# A minibinder against a bacterial RelE/StbE toxin

The starting design was an 83-residue, three-helix minibinder modelled against a bacterial type II toxin-antitoxin mRNA interferase toxin of the RelE/StbE family. All structures and binding effects described here, however plausible, were computed rather than measured.

Target sequence: MERYSLEFTKSVRKDLKKIGKRDASRILKAIDRLEANPCPASCKKLTDRELYRIRVGNYRVVYEIFDRRLVIMIVKVGDRRDVYR

Starting design: HMTLKEYKKDLRDLKRKIRYLRRKLRKLRKSKEGRKLMKRLKRAKRELRRLAKKVKKFPDLTDKIYQLYIIVSDISDEIKAMQ

Structure prediction before any mutation:
Amino acid sequence: MERYSLEFTKSVRKDLKKIGKRDASRILKAIDRLEANPCPASCKKLTDRELYRIRVGNYRVVYEIFDRRLVIMIVKVGDRRDVYR
Amino acid sequence: HMTLKEYKKDLRDLKRKIRYLRRKLRKLRKSKEGRKLMKRLKRAKRELRRLAKKVKKFPDLTDKIYQLYIIVSDISDEIKAMQ
Repeated sequence: MERYSLEFTKSVRKDLKKIGKRDASRILKAIDRLEANPCPASCKKLTDRELYRIRVGNYRVVYEIFDRRLVIMIVKVGDRRDVYR
Repeated sequence: HMTLKEYKKDLRDLKRKIRYLRRKLRKLRKSKEGRKLMKRLKRAKRELRRLAKKVKKFPDLTDKIYQLYIIVSDISDEIKAMQ
């Protein structure tokens, strides 16, 4: 089974800093598991392109899969409860 | 960074998903949960319209689009749980 490398955008690094350490640890553990299984049974495809989401409590991790490069790009960590101002 | 073409495609896709979810939620308006989800969907639609008006003026709308996908997909999940 092929393993994917994980990449994080600058925006996601900022997202994670705003989240408490306990929740961020849970989120990072769920992200780590994507290396061996980029499409776990609980994941959801968000649109026609290779954009996916997994759930971690009230948080969602959005990622893009680049199969040819074996890269998973983490592009957003968001709280499902957030409302726009 | 998404290109302008990619932004427009995502906005059209989100519009279609919101329209579909609105139709499903109209059948569930009698429940408190259904009405609550309809309010969330209306807020998402308002944000979508705002992003559509501003896509040419704001080069980094990527985070807002991803957050909109999170909200829309969560509403879809909750509707499915009600059925």

Helix 3 lay across the target's strands. Binder Y66, Y69 and I70 covered a patch including target L46, L51, V62 and V75, while binder D74, D77 and E78 formed salt bridges with target K44, R53, R55, R60 and R80. Binder E47, Q67, L68 and I71 surrounded target Y84, and helix 1 reached target T47 and R49.

Every mutation was made in the binder. Each mutant was built on and compared with the template, meaning the best design up to that point.

## The acidic stretch of helix 3

The predicted effect of M2D+D74Q was much weaker binding. Binder M2 had only grazed target R49, whereas D74 had formed salt bridges with target R60 and R80. The mutant could not be placed reliably. Removing a negative charge from between these arginines was the more plausible cause, although neither mutation was tested alone.

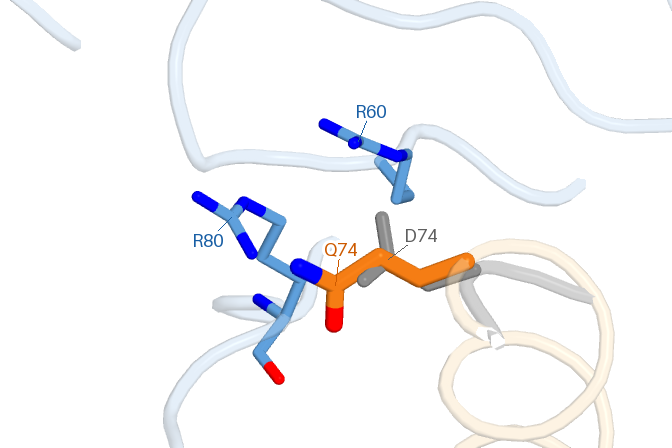
D74Q overlaid on the template's pose by target R60 and R80, with the old side chain gray, the new one orange and target residues blue. In every panel, a dashed line is a polar contact in that particular model; the text follows the consensus of the predictions, so the two can differ.

K64R+E78Q was expected to bind more loosely than the template. Binder K64 had brushed target Y84, and E78 had paired with target R80. No dependable model of the complex emerged. Glutamine cannot keep that salt bridge, which may explain the decline, but K64R could also have contributed.

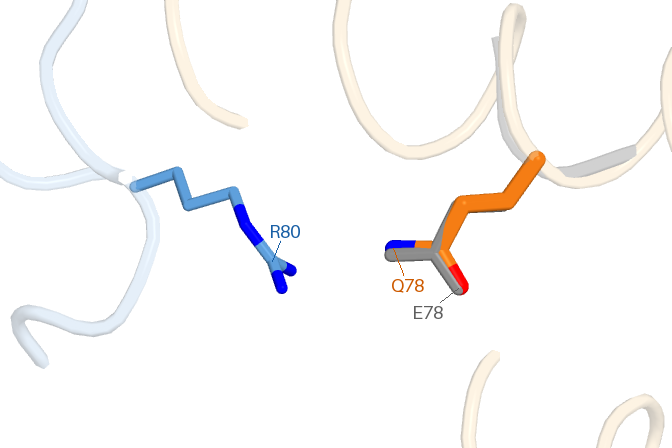
E78Q overlaid on the template's pose, with target R80.

The computed effect of I70S+D77A was strongly negative. Binder I70 had rested against target R60, V62, G78 and R80, and D77 had formed salt bridges with target K44, R53 and R55. The mutant's position was uncertain, and the lost nonpolar bulk, the lost charge or both could have been responsible.

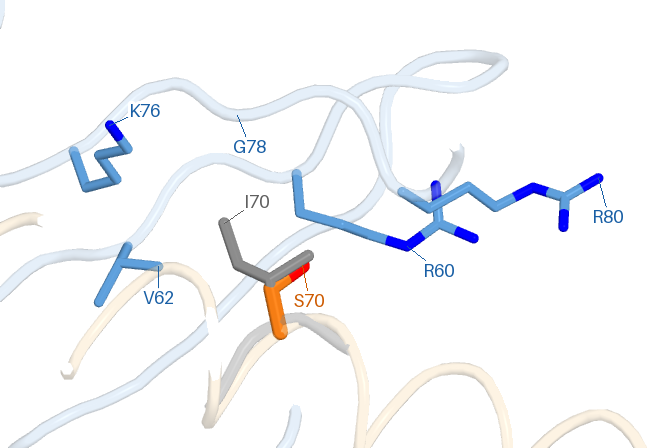
I70S overlaid on the template's pose, with target R60, V62, K76, G78 and R80.

The D77N mutant was predicted to bind far less tightly, again without a reliable placement. Asparagine nearly matches aspartate in shape but is neutral. This isolated mutation therefore suggested that the cluster of target K44, R53 and R55 needed the negative charge itself.

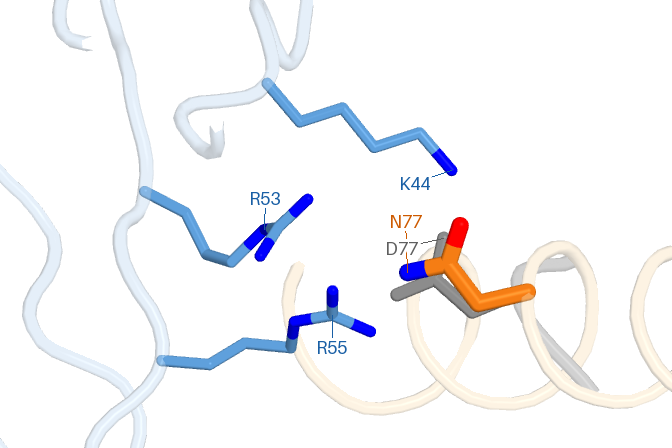
D77N overlaid on the template's pose, with target K44, R53 and R55.

## The middle of helix 3 and target Y84

Y69V+I71N left predicted binding neither stronger nor weaker. Binder Y69 had covered target L46, T47 and L51, but valine reached only L46. Binder I71 had leaned on target Y84, whereas asparagine only skimmed D82 and Y84. On helix 1, binder E6 and K9 gained contact with target R49 and D48, while D13 lost its hydrogen bond to target T47. Gains and losses may have cancelled.

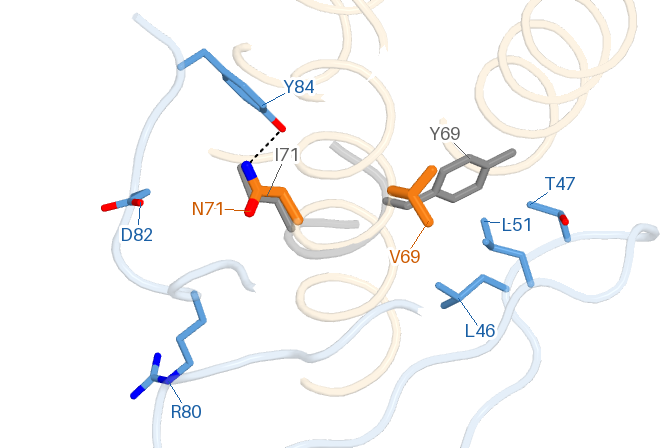
Y69V+I71N with target L46, T47, L51, R80, D82 and Y84.

Q67F+L68G+I70L was indistinguishable from the template in modelled binding. Binder F67 gave up the glutamine's hydrogen bond to the backbone of target D79 and spread over target K76, D82, V83 and Y84. G68 kept the backbone hydrogen bond to Y84, which requires no side chain. L70 retained target R60 and V62 and exchanged G78 and R80 for R53. The starting design remained the template.

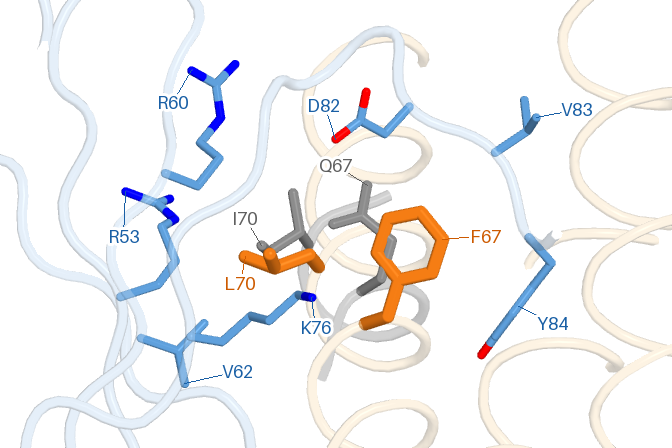
I70L and Q67F with target R53, R60, V62, K76, D82, V83 and Y84.

The computed effect of I71S was strongly positive. Where isoleucine had pressed against target Y84, serine formed a hydrogen bond with it. Binder E6 also met target R49, although binder R40 and I70 lost contacts with target R80. The new bond may have helped, or the smaller side chain may have let Y84 settle more comfortably against the helix. This mutant became the template.

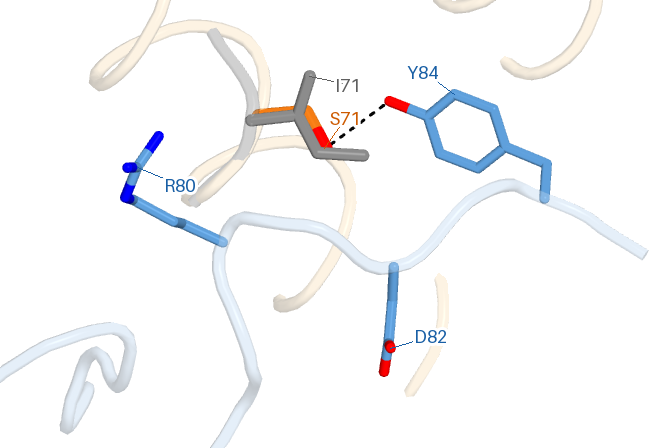
I71S with target R80, D82 and Y84.

The D10R+R43F+E78P mutant was predicted to bind far less tightly and had no well-defined position on the target. Binder D10 had formed a salt bridge with target R49, R43 had lain against target Y84, and E78 by now only grazed target R80. Arginine at position 10 could have been repelled by R49, and proline could have distorted helix 3, but the contributions were not separable.

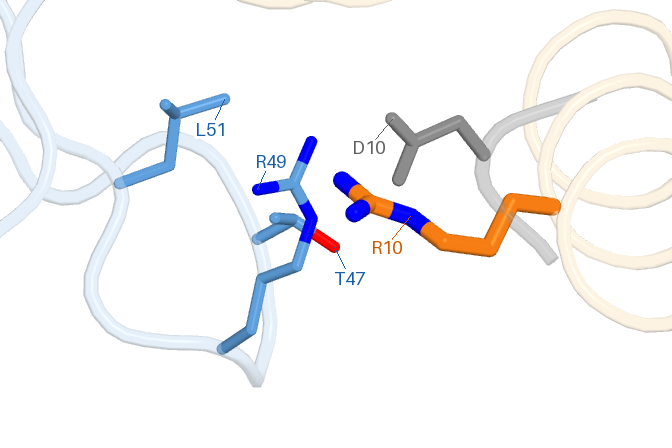
D10R overlaid on the template's pose, with target T47, R49 and L51.

The predicted effect of R22L+Q67F was stronger binding. Binder position 22 had no lasting target contact with either side chain. In this template Q67 had rested on target K76, and phenylalanine instead lay against target D82 and Y84. An aromatic ring beside the tyrosine was a plausible benefit, but Q67F was not isolated and had earlier been part of a neutral mutant. Both mutations joined I71S in the template.

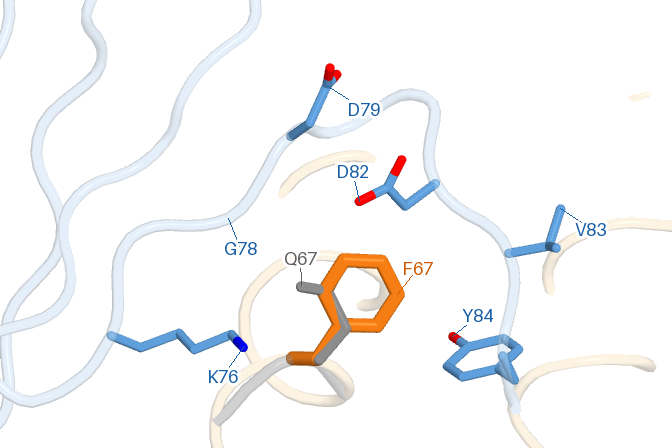
Q67F with target K76, G78, D79, D82, V83 and Y84.

## The binder's outer surface and the edge by target K44

R19I+K56E+S76E was expected to bind much more loosely. Binder positions 19 and 56 stayed clear of the target before and after. S76 had brushed target K44, and glutamate formed a salt bridge with it. However, the binder shifted, and its D10 lost the salt bridge to target R49.

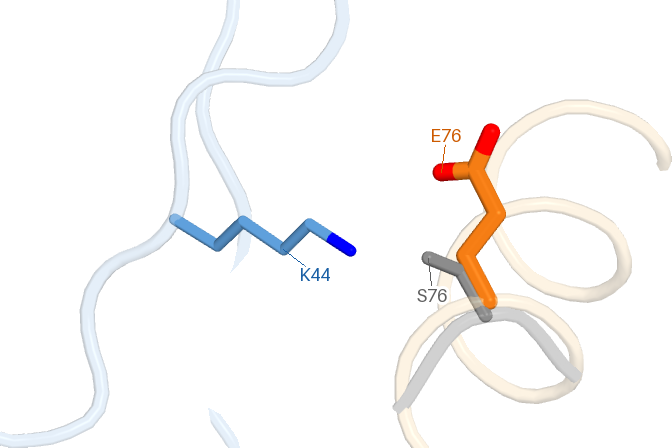
S76E with target K44.

The computed effect of R19I+R26E+S76E was strongly negative. The binder adopted a different orientation, in which positions 19 and 26, previously out of contact, met target Y84: I19 packed against it and E26 formed a hydrogen bond. Binder E76 had no stable partner. These contacts belonged to another binding mode and did not add to the existing one.

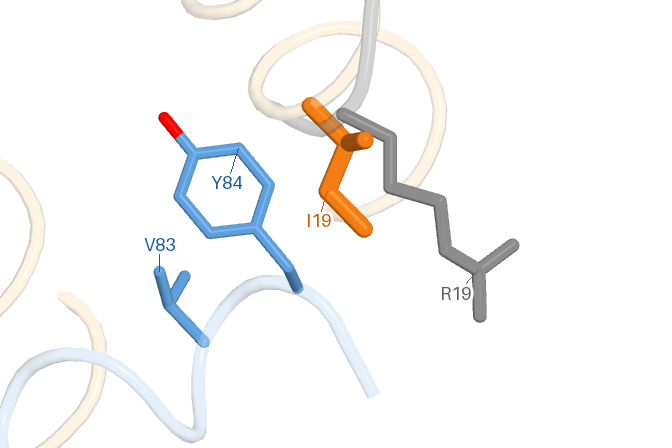
R19I with target V83 and Y84, the template binder overlaid on the mutant's pose.

The K9R+R19I mutant was predicted to bind far less tightly. Binder K9 had skimmed target D48, and arginine made no lasting contact. The binder again sat differently, with I19 against target V83 and Y84.

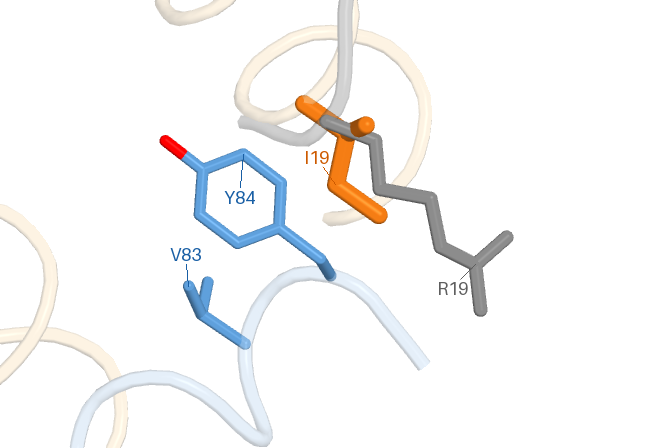
R19I, from K9R+R19I, with target V83 and Y84, the template binder overlaid on the mutant's pose.

The modelled effect of R19I alone was much weaker binding. The binder was reoriented, with I19 once more on target V83 and Y84, so this mutation was sufficient for a large predicted loss. Replacing an exposed arginine with a hydrophobic residue may have created a competing patch or disturbed the binder's own surface.

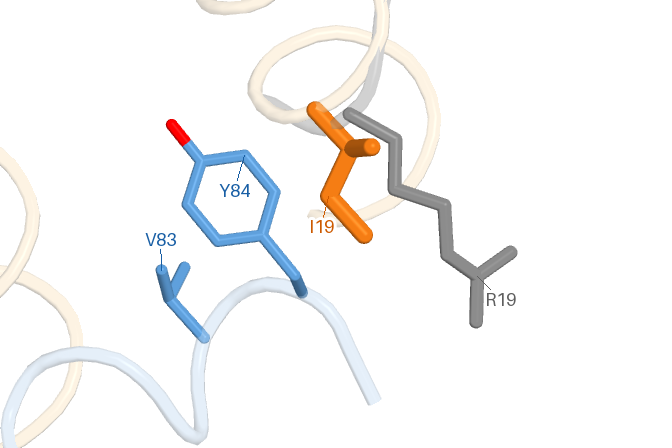
R19I alone with target V83 and Y84, the template binder overlaid on the mutant's pose.

K30N+S76E was expected to bind much more loosely. Binder position 30, in a loop, had no stable target contact in either form. The binding mode changed, and E76 lacked even the slight contact that serine had made with target K44. The contacts did not reveal which mutation caused the move.

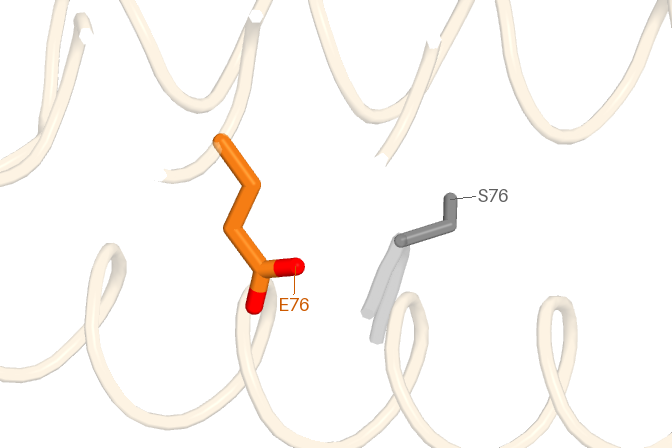
S76E with the template binder overlaid on the mutant's pose and no target residue near enough to draw.

The computed effect of K56E was strongly negative. Neither lysine nor glutamate at this helix 2 position engaged the target, and the only change at the interface was that binder E6 moved away from target R49 and E64. The contacts did not explain so large a loss.

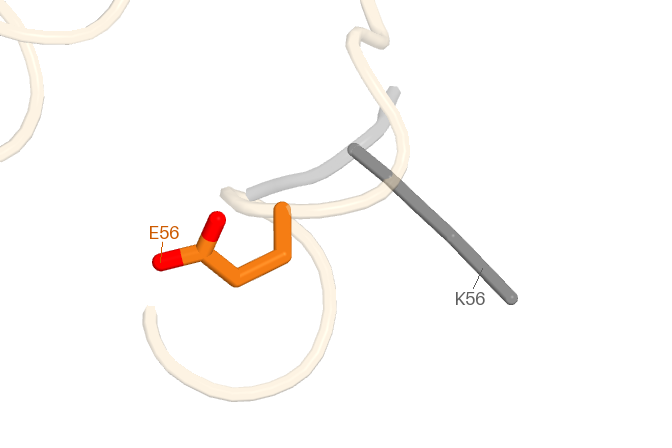
K56E, with no target residue near enough to draw.

## The flanks of the interface

The K17R+F67V mutant was predicted to bind less tightly. Binder K17 had grazed target L46, and arginine formed a hydrogen bond to its backbone. Valine at position 67 only brushed target K76 and Y84, where phenylalanine had covered D82 and Y84. Binder D13 and Y69 also lost contacts with target T47 and L51, respectively. Reduced coverage may have outweighed the new bond.

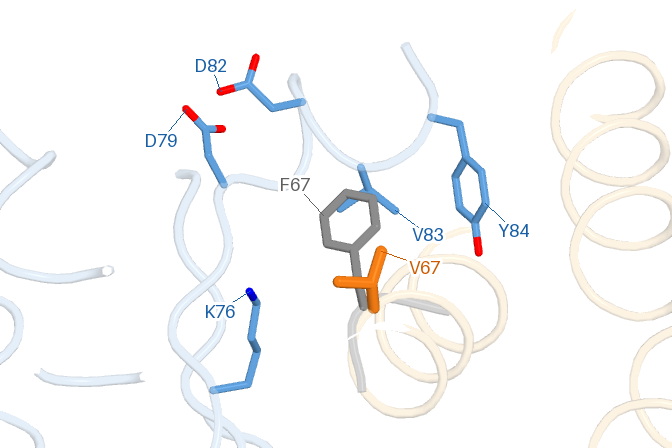
F67V with target K76, D79, D82, V83 and Y84.

The predicted effect of K5E+R19I+S71V was much weaker binding. Binder positions 5 and 19 stayed out of contact, while V71 replaced the serine's hydrogen bond to target Y84 with nonpolar packing. Binder S73 lost its hydrogen bond to target K44. R19I, already unfavorable alone, could have accounted for the result, although here it did not reorient the binder.

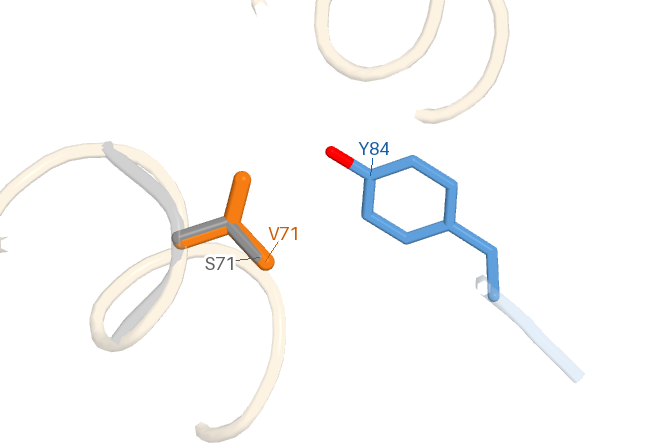
S71V with target Y84.

R49E+S71V+S76E was expected to bind more tightly than the template. Binder position 49, on helix 2, made no stable target contact before or after. V71 packed against target Y84 in place of the serine's hydrogen bond, and E76 turned a glancing contact with target K44 into a salt bridge. Binder K9 also paired with target D48. Added negative charge may have suited this basic surface, though no single mutation could be credited. All three were kept.

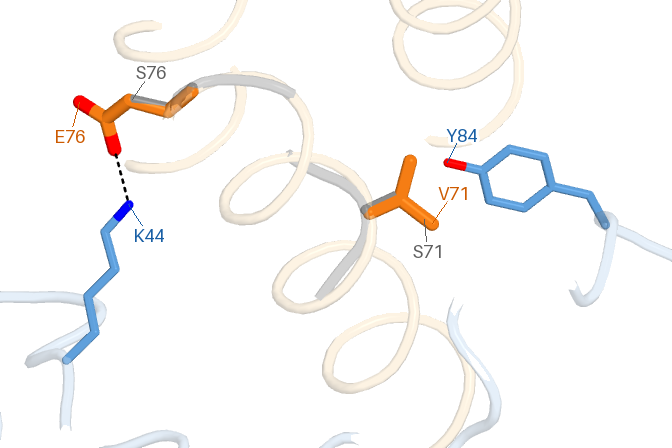
S71V and S76E with target K44 and Y84.

## The complete interface

This last mutant was the best design overall and was predicted to bind much more tightly than the starting design, with a confidently modelled interface. It differed from the start by R22L+R49E+Q67F+I71V+S76E.

Final design: HMTLKEYKKDLRDLKRKIRYLLRKLRKLRKSKEGRKLMKRLKRAKRELERLAKKVKKFPDLTDKIYFLYIVVSDIEDEIKAMQ

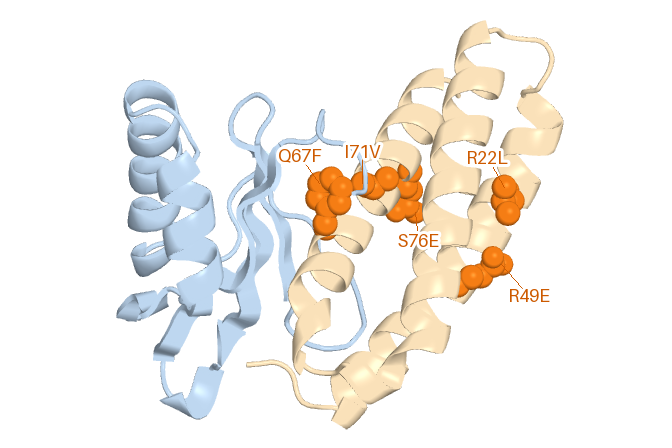
The final complex, with the target pale blue, the binder pale orange and side chains that differ from the start as orange spheres.

The predictions favored acidic residues on helix 3 facing target K44, R53, R55 and R60. Binder D77 had the clearest support, while the evidence for D74, for E76 and for D10 opposite target R49 came from combined mutations. Binder Y66, Y69 and I70 supplied nonpolar packing around target L46, L51, V62 and V75, with V69 and L70 tolerated in combination. Beside target Y84, the better designs had phenylalanine at binder position 67 and a side chain smaller than isoleucine, either serine or valine, at position 71.

The predictions argued against neutralizing binder D77 and, less directly, against removing the charge of D10 or D74 or shrinking F67 to valine or I70 to serine. They also disfavored R19I and K56E, although neither position touched the target in the template, so distance from the interface did not make a mutation safe.